The target was Methyltransferase type 11, from Bacteria.

Target sequence: MYSAKDFYNQFWNNSEDGHFHDFHFKWPLVQDLVKGTKKINVLDYGCGDGSYIEGILKVNPKIKPYGIDISKIAINRAHKNIPNGTFFVQGDDKKIPLKNKSIDLVLAMDVIEHVFYADRVINEFGRIIKPGGTLFLSTPYHGLIKNLLISLRYFDQVFDPTKAHIRFFTKKTLYKLLNNAGFNVIKSGYYGRFYPIPRAMYVVCEKVK

Starting antibody Fv (each chain numbered sequentially, with heavy residues marked H:, light residues L: and target residues unprefixed): VH: QVQLQESGPGLVKPSETLSLTCTVSGFSIIKNYYHWVRQAPGKGLEWLGVISYDGETQYNTPFTSRLTISVDTSKNQFSLKLSSVTAADTAVYYCAREGGFSIKHWGQGTLVTVSS VL: EIVLTQSPDFQSVTPKEKVTITCRASQSIYGFLHWYQQKPDQSPKLLIKHALPLLSGIPSRFSGSGSGTDFTLTINSLEAEDAATYYCQQMDKSPFTFGQGTKLEIK

Folding the sequences together gives this model.
């Protein structure tokens, strides 16, 4: 696999309908963010075929959705599934084609571990999110106890260089990245298995003026 | 073009473990969710559980102690084991593939009878 | 757990009639309700996704409506091939429960 675009295009070309893993853990969290909210302009960064956007619109039809994914195949499916949605095909090497302070809520679910320029992407979220707006982010959890267990039993399975994950975040390193970009974490948690070995962590952040 | 086919013994003795395998063809099982649903003769559909290709599971409440769903991505298969079966577990068992927020592709179903 | 209650449990209907089947959820499931058709000795078939009409290949006489807790499946001008059992299912929250079913017979 030479490029992320080629990897994800082949992935979507081999799939009829797209879900990221952990969908049924993540969907209730997303649903809670959007039900009854006044935060109408919502971007799904790494939207795939628009599965989360489709569900979001069922929960809150007032939402004006935006979607970005590196895969043209996924975006074509998203546009077909959600004709009134605004979708862009982009990687992490370009500015998000949205105006400063134009978005109320950004969803970045299981994306940041796949991008080469994590700080650049988070700073772009900071640019486009309105003051007081929200960033929801999820990524695989890494911590001292979990990674020691990985080293003892599952090292090659988790640290497989042929997978799309190009970096690993701990809670501290994720918070530092978010704080440096002007975000304050207001809620966090885990899902999958149990602490100290959960599958993933998530954060709800507020944009500091 | 997605096809699902259940396989396994059609007869299981009480107190033993019911074991079924679902083979998926036409697509890799990567990046999707797969369900087991059963239907006792003359009765309605009963959702048993769901698994993702990477092993994430959710089970229906009455089955949490007896049901194990597993996946083997190298064989493009997922499996069901239901322990300590009784005659009440006699049913047609369906494997199925999720399509977005719905169950879209269904296997043919296989009857499993629990009898001495 | 979200309980789905269908009505009626079964109904004998004359061809060309309009048939309405209801599904009531014990709590809001927004629009995450699906309808399946199961003909005798066959696997269930997805008819309606997200309580909306018109999956590709589904006859236009089928329609769905509803949101929140109250949902309906309507068959406008029933045909003989529509004799089947119909199930609603919610996929808002696990466990992803089915309704008890509605059997339609032609008479």
């Amino acid at each position: 696999m030479y490029s992320a675009k080629d990897f994800y295009n082949q992935f979507w070309n081999n799939s009829e309908d797209g879900h990221f893993h952990d969908f049924h853990f993540k969907w209730p969290l997303v649903q809670d963010l959007v039900k009854g909210t006044k935060k109408i302009n919502v971007l799904d960064y790494g939207c795939g075929d628009g599965s989360y956007i489709e569900g979001i619109l069922k929960v809150n039809p007032k939402i004006k959705p935006y979607g970005i994914d590196i895969s043209k195949i996924a975006i074509n499916r998203a546009h077909k599934n959600i004709p009134n949605g605004t979708f862009f095909v982009q990687g992490d090497d370009k500015k998000i084609p949205l105006k400063n302070k134009s978005i109320d809520l950004v969803l970045a679910m299981d994306v940041i571990e796949h991008v080469f320029y994590a700080d650049r992407v988070i700073n772009e979220f900071g640019r486009i999110i309105k003051p007081g707006g929200t960033l929801f982010l999820s990524t695989p959890y890494h911590g001292l106890i979990k990674n020691l267990l990985i080293s003892l039993r599952y090292f090659d399975q988790v640290f497989d260089p042929t997978k799309a994950h190009i970096r690993f975040f701990t809670k501290k390193t994720l918070y530092k990245l978010l704080n440096n970009a002007g975000f304050n974490v207001i809620k966090s948690g885990y899902y999958g298995r149990f602490y100290p070995i959960p599958r993933a962590m998530y954060v709800v952040c507020e944009k500091v003026k | 073009q997605v096809q699902l086919q259940e396989s396994g013994p059609g007869l299981v003795k009480p107190s033993e473990t019911l074991s079924l395998t679902c083979t998926v063809s036409g697509f890799s099982i990567i990046k999707n969710y797969y369900h087991w649903v059963r239907q006792a003769p003359g009765k309605g559909l009963e959702w048993l559980g769901v698994i993702s290709y990477d092993g994430e599971t959710q089970y229906n409440t009455p089955f949490t102690s007896r049901l194990t769903i597993s996946v083997d991505t190298s064989k493009n298969q997922f499996s069901l084991k239901l322990s300590s079966v009784t005659a009440a577990d006699t049913a047609v068992y369906y494997c199925a593939r999720e399509g977005g927020f719905s169950i879209k592709h269904w296997g043919q179903g296989t009857l499993v009878t629990v009898s001495s | 757990e979200i309980v789905l209650t269908q009505s009626p449990d079964f109904q004998s209907v004359t061809p060309k009639e309009k048939v309405t089947i209801t599904c009531r959820a014990s709590q809001s499931i927004y629009g995450f309700l699906h309808w399946y058709q199961q003909k005798p000795d066959q696997s269930p078939k997805l008819l309606i996704k997200h309580a909306l009409p018109l999956l590709s290949g589904i006859p236009s006489r089928f329609s769905g409506s509803g949101s929140g807790t109250d949902f309906t499946l309507t068959i406008n001008s029933l045909e003989a091939e529509d004799a089947a059992t119909y199930y609603c299912q919610q996929m808002d929250k696990s466990p992803f429960t089915f309704g008890q079913g509605t059997k339609l017979e032609i008479k």

All structures and binding effects described here were computed rather than measured.

## Variant 1: H:E98->Q

With H:E98->Q, the antibody was predicted to grip the target less well than the starting design, which served as the first reference. The CDR-H3 glutamate had formed a hydrogen bond with target H24. Glutamine keeps nearly the same shape without the charge, but this variant could not be placed reliably on the target, so the cause of the loss remained unclear. The glutamate was kept.

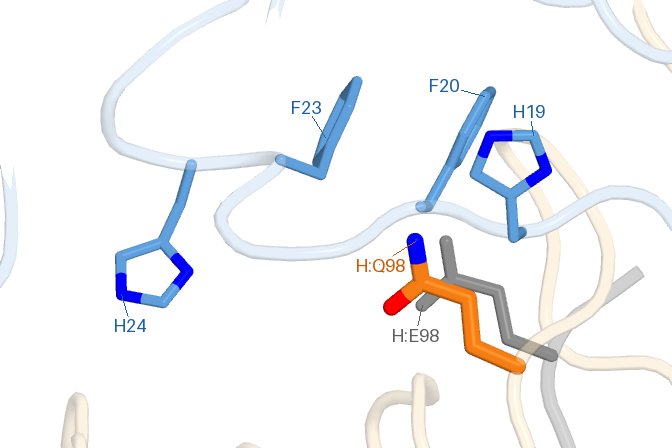
H:E98->Q beside target H19, F20, F23 and H24, with the old side chain gray, the new one orange and the target residues blue. In every panel, a dashed line is a polar contact in that particular model; the text goes by what most predictions agree on, which may be fewer bonds.

## Variant 2: three positions in CDR-H3

The variant combining H:R97->N, H:G99->Q and H:F101->D seemed, in the model, to bind less strongly than the reference. H:R97 had made a salt bridge with target E16, H:G99 had grazed D17, and H:F101 had rested against F23, W27 and G55. No dependable structure emerged. Putting a carboxylate beside aromatic rings was plausibly costly, although no single substitution could be blamed. None was retained.

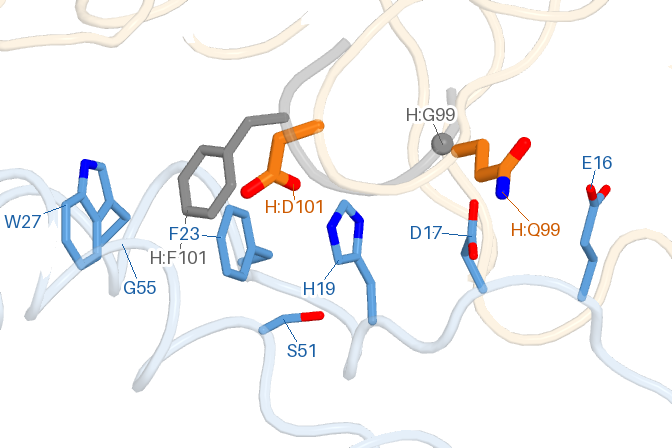
H:F101->D and H:G99->Q laid onto the reference pose, near target E16, D17, F23, W27 and G55.

## Variant 3: L:F32->N

In the L:F32->N variant, predicted recognition of the target was poorer than in the reference. The CDR-L1 phenylalanine had covered a helical surface formed by target W27, G55, K58 and V59. A small, polar asparagine probably could not replace that nonpolar packing, though its own position was too uncertain to inspect. Phenylalanine stayed.

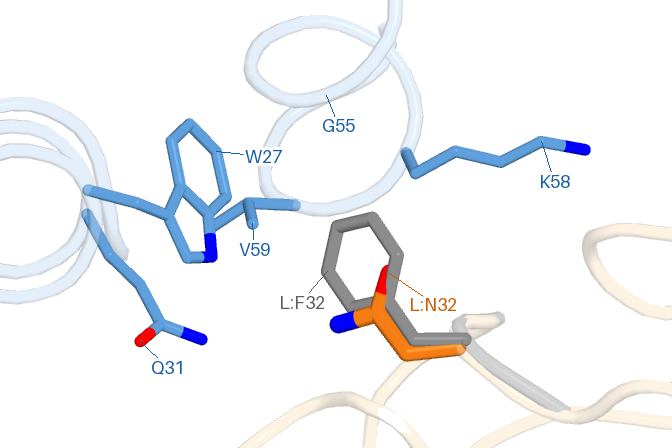
L:F32->N laid onto the reference pose, with target W27, Q31, G55, K58 and V59.

## Variant 4: H:K31->Y

When H:K31->Y was modeled, the complex was stabilized. The CDR-H1 lysine had lain against target F11, H19 and F20. Tyrosine kept the packing with F11 and H19, while its backbone formed a hydrogen bond with that of F20. Elsewhere, L:K49 gained a salt bridge to target E54. The benefit may therefore have come from how the antibody settled as much as from the ring itself. This variant became the reference.

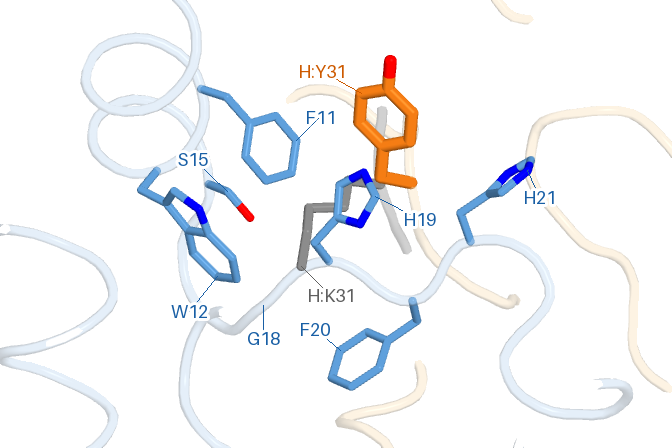
H:K31->Y with target F11, H19, F20, H21 and their neighbors.

## Variant 5: L:H50->Q

For L:H50->Q, the computed binding was essentially unchanged. The CDR-L2 histidine had touched target E54 and K58 and made hydrogen bonds with both. Glutamine let go of E54 but preserved the packing and backbone hydrogen bond with K58. This suggested that the histidine's contact with E54 contributed little on balance. The substitution was not carried forward.

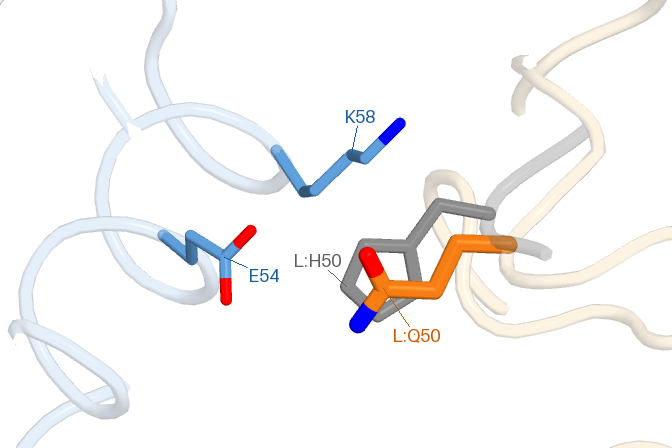
L:H50->Q next to target E54 and K58.

## Variant 6: H:E98->H

H:E98->H counted as a loss for predicted binding. Glutamate had both touched target H24 and formed a hydrogen bond with it, whereas histidine leaned against F20. H24 changed partners, gaining a hydrogen bond with H:Y33 and packing with H:Q58 while losing L:F96. The bulkier ring apparently disturbed an arrangement that the new contacts did not fully replace. The reference stood.

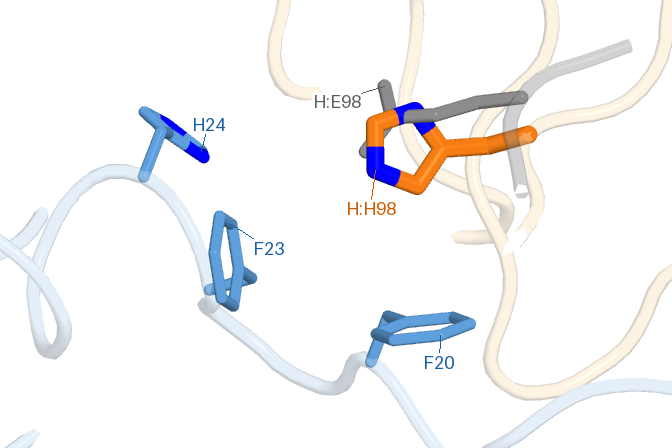
H:E98->H among target F20, F23 and H24.

## Variant 7: L:K49->F

With L:K49->F, the antibody's predicted grip on the target was far worse. Although a framework residue, this lysine had formed a salt bridge with target E54. Phenylalanine cannot pair with a carboxylate, and its bulk may also have been hard to accommodate. The variant gave no trustworthy bound arrangement against which to check either idea, and lysine was retained.

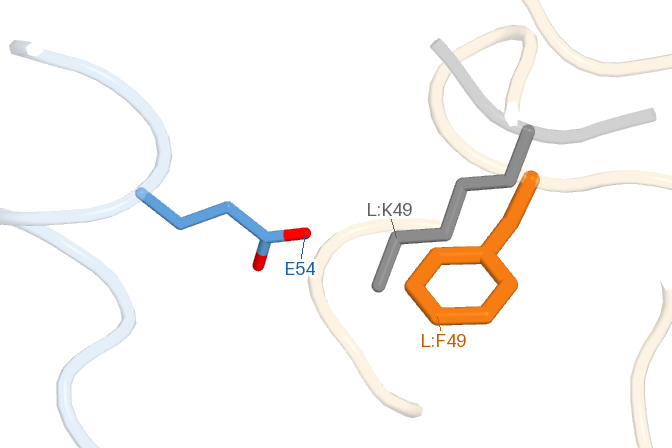
L:K49->F shown with target E54.

## Variant 8: positions in CDR-H1, CDR-H3 and CDR-L2

The variant carrying H:Y31->G, H:E98->Q and L:L52->D was predicted to bind about as strongly as the reference. Glycine gave up the packing against target F11 and H19 but made backbone hydrogen bonds with F20 and H21. Glutamine here preserved the contacts with target H24, showing that they did not require a charge. L:D52 formed a salt bridge with target K58, and H:D54 came to rest against R199. Gains and losses may have canceled, and the combination was set aside.

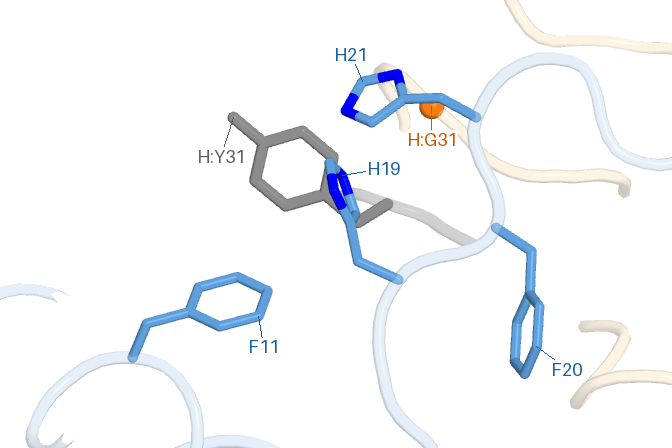
H:Y31->G beside target F11, H19, F20 and H21.

## Variant 9: H:Y53->K

In the H:Y53->K variant, computed recognition fell below that of the reference. The CDR-H2 tyrosine had made a hydrogen bond with target H21, which lysine merely lay against. H:D54 gained packing with target R199, but the salt bridge between L:K49 and E54 disappeared. The lost polar contacts probably outweighed the added packing, and tyrosine remained in place.

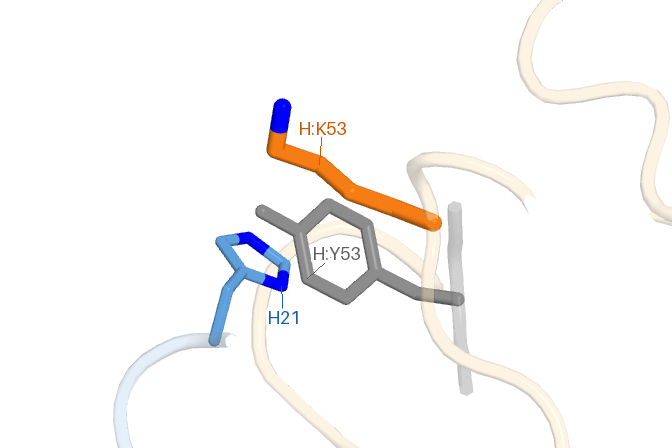
H:Y53->K next to target H21.

## Variant 10: positions in CDR-H3 and CDR-L1

When H:R97->Y, H:G100->W and L:Y30->K were modeled together, the complex was greatly destabilized. In the reference, H:R97 had paired with target D17, H:G100 had just reached F20 and F23, and L:Y30 had leaned on V59. Tryptophan may have been too large for the glycine's space, but the other substitutions removed a charge and a ring that were both in use. Without a reliable structure or separate tests, these effects could not be disentangled. All three were dropped.

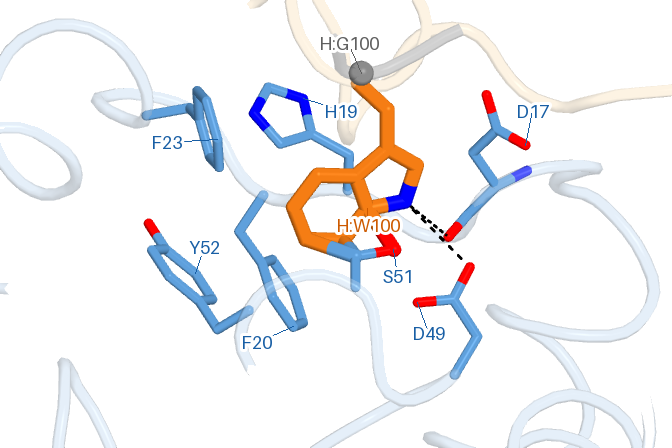
H:G100->W with nearby target residues, including D17, H19, F20 and F23.

## Variant 11: L:L52->D

For L:L52->D alone, the computed change was an increase in binding. Leucine had made only glancing contact with target K58, whereas aspartate formed a salt bridge with it. An acid apparently suited this lysine better than a hydrocarbon did. The result also implied that the two heavy-chain substitutions in variant 8 had together offset a benefit. L:D52 joined H:Y31 in the reference.

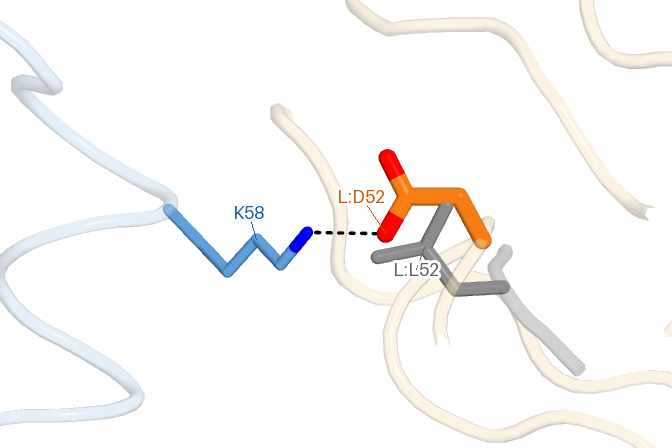
L:L52->D beside target K58.

## Variant 12: L:P53->K

L:P53->K counted as a win for predicted binding. Proline had scarcely reached target K58, while the longer lysine made a salt bridge with E54 and a hydrogen bond with N81. H:Y31 also gained a backbone hydrogen bond with target H21. CDR-L2 now offered an adjacent acid and base to the opposite charges of target K58 and E54, a likely source of the gain. The substitution was carried forward.

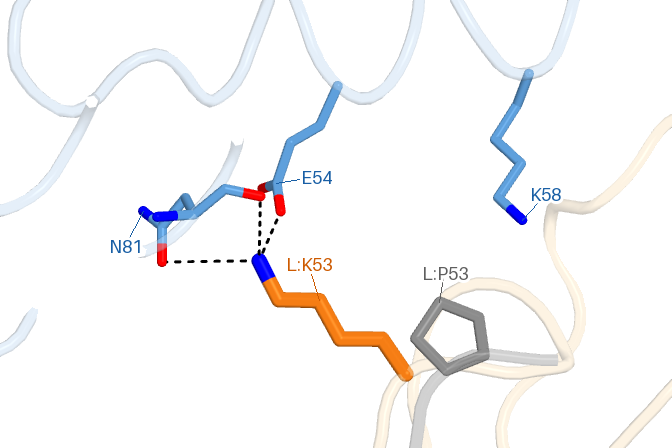
L:P53->K with target E54, K58 and N81.

## Variant 13: H:Y31->K

With H:Y31->K, the antibody was expected to grip the target about as well as the reference. The restored lysine lay against target H19 and H21 but lacked the tyrosine's backbone hydrogen bonds to F20 and H21. A new salt bridge between H:K104 and target D17 may have compensated. The earlier advantage of tyrosine thus seemed to depend on the surrounding sequence. The reference kept H:Y31.

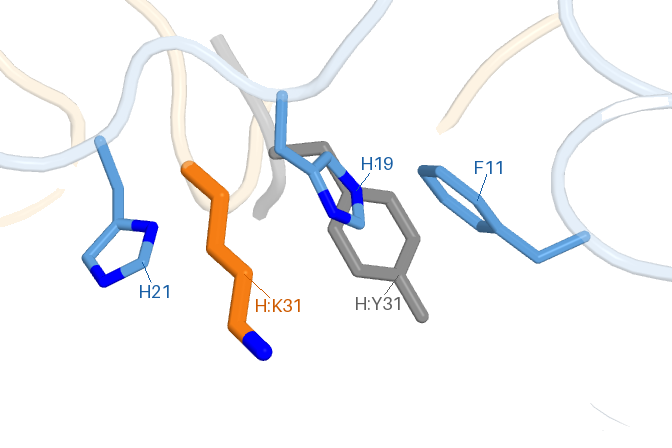
H:Y31->K near target F11, H19 and H21.

## Variant 14: L:S94->F

The L:S94->F variant appeared, by prediction, to bind far less strongly than the reference. The CDR-L3 serine had no consistent partner, whereas phenylalanine pressed against target H24 and F25. H:F27 gained contact with target N14, and H:E56 with R193 and R199. However, H:Y31 lost its backbone bonds to target F20 and H21, and L:K49 lost its salt bridge to E54. The added ring may have shifted the antibody at the expense of more valuable contacts. Serine was kept.

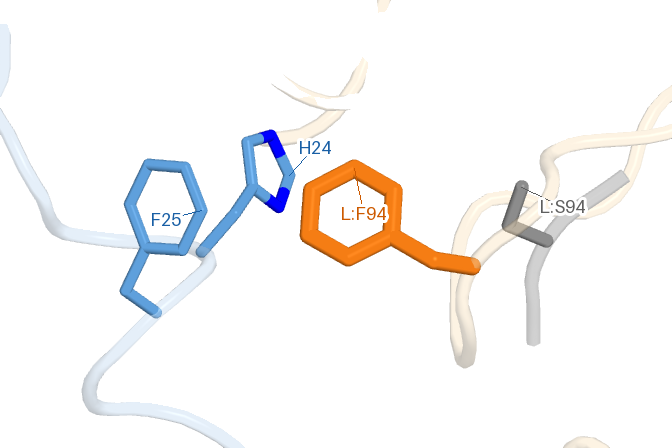
L:S94->F beside target H24 and F25.

## Variant 15: H:N32->R

In the H:N32->R variant, predicted recognition roughly equaled that of the reference. The CDR-H1 asparagine had only brushed target G18 and F20, while arginine made a hydrogen bond with S15. Meanwhile, H:Y31 traded its backbone bonds for packing against target H21, L:K53 lost its bond to N81, and H:D54 approached the similarly charged D22. These changes seemed to balance, and the reference was left as it was.

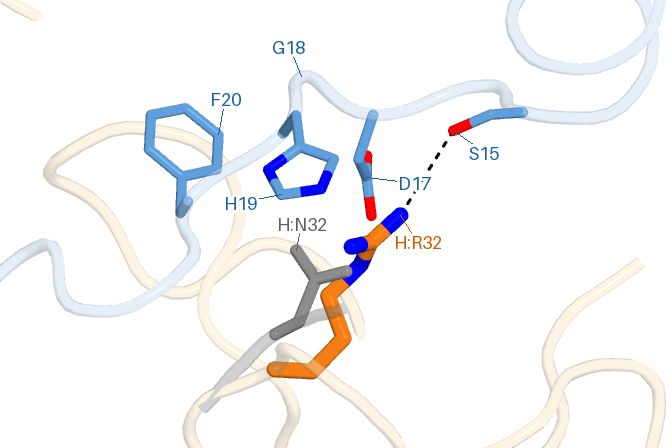
H:N32->R with target S15, D17, G18, H19 and F20.

## Variant 16: positions in CDR-H1 and CDR-H2

When H:Y31->K, H:N32->R and H:E56->D were modeled together, the complex was stabilized. H:K31 again rested against target H19 and H21 without the tyrosine's backbone bonds. H:R32 went well beyond the asparagine's light contacts, forming a salt bridge with target D17, bonding to the backbone of G18 and lying against H19.

The shorter acid, H:D56, kept contact with target F25 and exchanged G192 and the backbone of R193 for a salt bridge with R199. H:D54 gained a hydrogen bond to target H21, although both aspartates sat near the negative D22. The CDR-H1 substitutions had each been neutral alone, but H:E56->D was never tested separately, so the credit belonged to the combination. All three entered the reference.

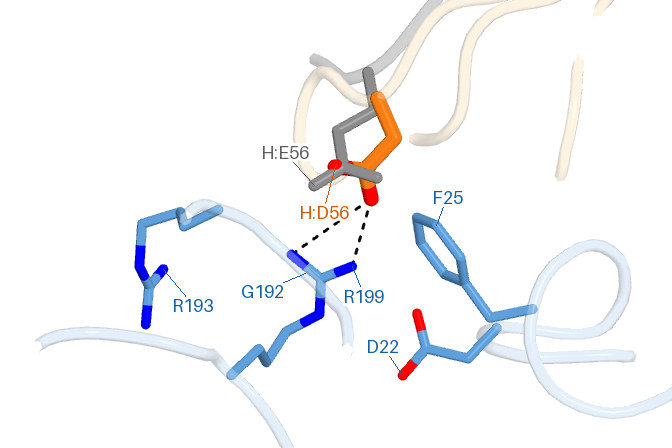
H:E56->D among target D22, F25, G192, R193 and R199.

## Variant 17: L:F32->W

For L:F32->W, the computed change was a large decrease in binding. Tryptophan still met target W27 and G55 but lost the phenylalanine's packing against K58 and V59. CDR-H1 also rearranged: H:K31 and H:R32 stopped packing against target H19, and H:R32 released G18, despite new contacts along H19, F20 and H21. Together with the asparagine result, this suggested that the site was sensitive to size and shape as well as nonpolar character. Phenylalanine was retained.

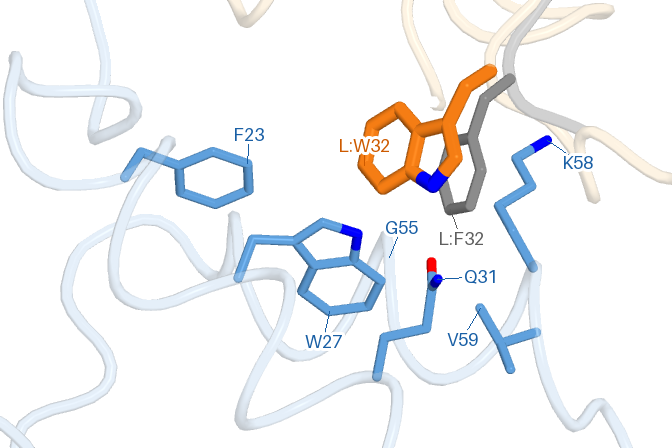
L:F32->W with target W27, G55, K58, V59 and their neighbors.

## The resulting design and its interface

Variant 16 was the best overall, with a confidently modeled interface and far better predicted binding than the starting design. It differed from the start by H:N32->R, H:E56->D, L:L52->D and L:P53->K, with H:K31 restored.

Final sequence: VH: QVQLQESGPGLVKPSETLSLTCTVSGFSIIKRYYHWVRQAPGKGLEWLGVISYDGDTQYNTPFTSRLTISVDTSKNQFSLKLSSVTAADTAVYYCAREGGFSIKHWGQGTLVTVSS VL: EIVLTQSPDFQSVTPKEKVTITCRASQSIYGFLHWYQQKPDQSPKLLIKHADKLLSGIPSRFSGSGSGTDFTLTINSLEAEDAATYYCQQMDKSPFTFGQGTKLEIK

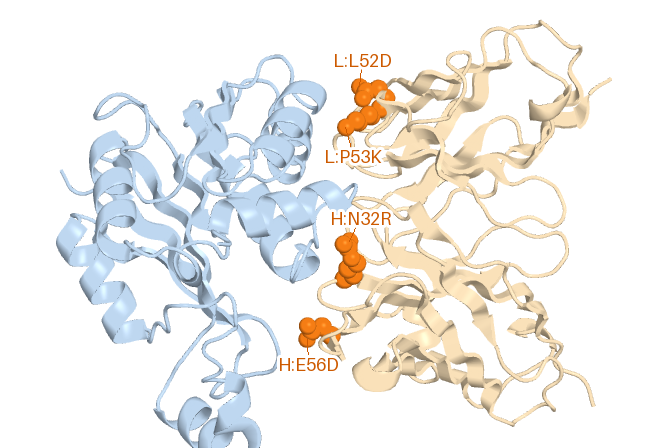
The whole final complex, with the target pale blue, the antibody pale orange and the side chains that differ from the start as orange spheres.

The predictions favored an aromatic center, with H:F101 and L:F32 against target W27 and G55, and H:Y33 and L:F96 around target H24. Glutamate was the preferred hydrogen-bonding partner for H24 at H:98, as was tyrosine over lysine at H:53, beside target H21.

Around this center they favored complementary charges: an acid at L:52 for target K58, and lysines at L:49 and L:53 near E54, with L:K53 making the final salt bridge. H:R32, facing target D17, and H:D56, facing R199, were favored as part of a set with H:K31, a position where the choice between lysine and tyrosine depended on context.

The predictions disfavored a small polar residue or a larger ring at L:32, phenylalanine at L:49 or L:94, histidine at H:98, and the combined substitutions that rewrote several CDR-H3 positions. Added contact alone did not ensure better predicted binding, particularly when extra bulk displaced interactions elsewhere in the interface.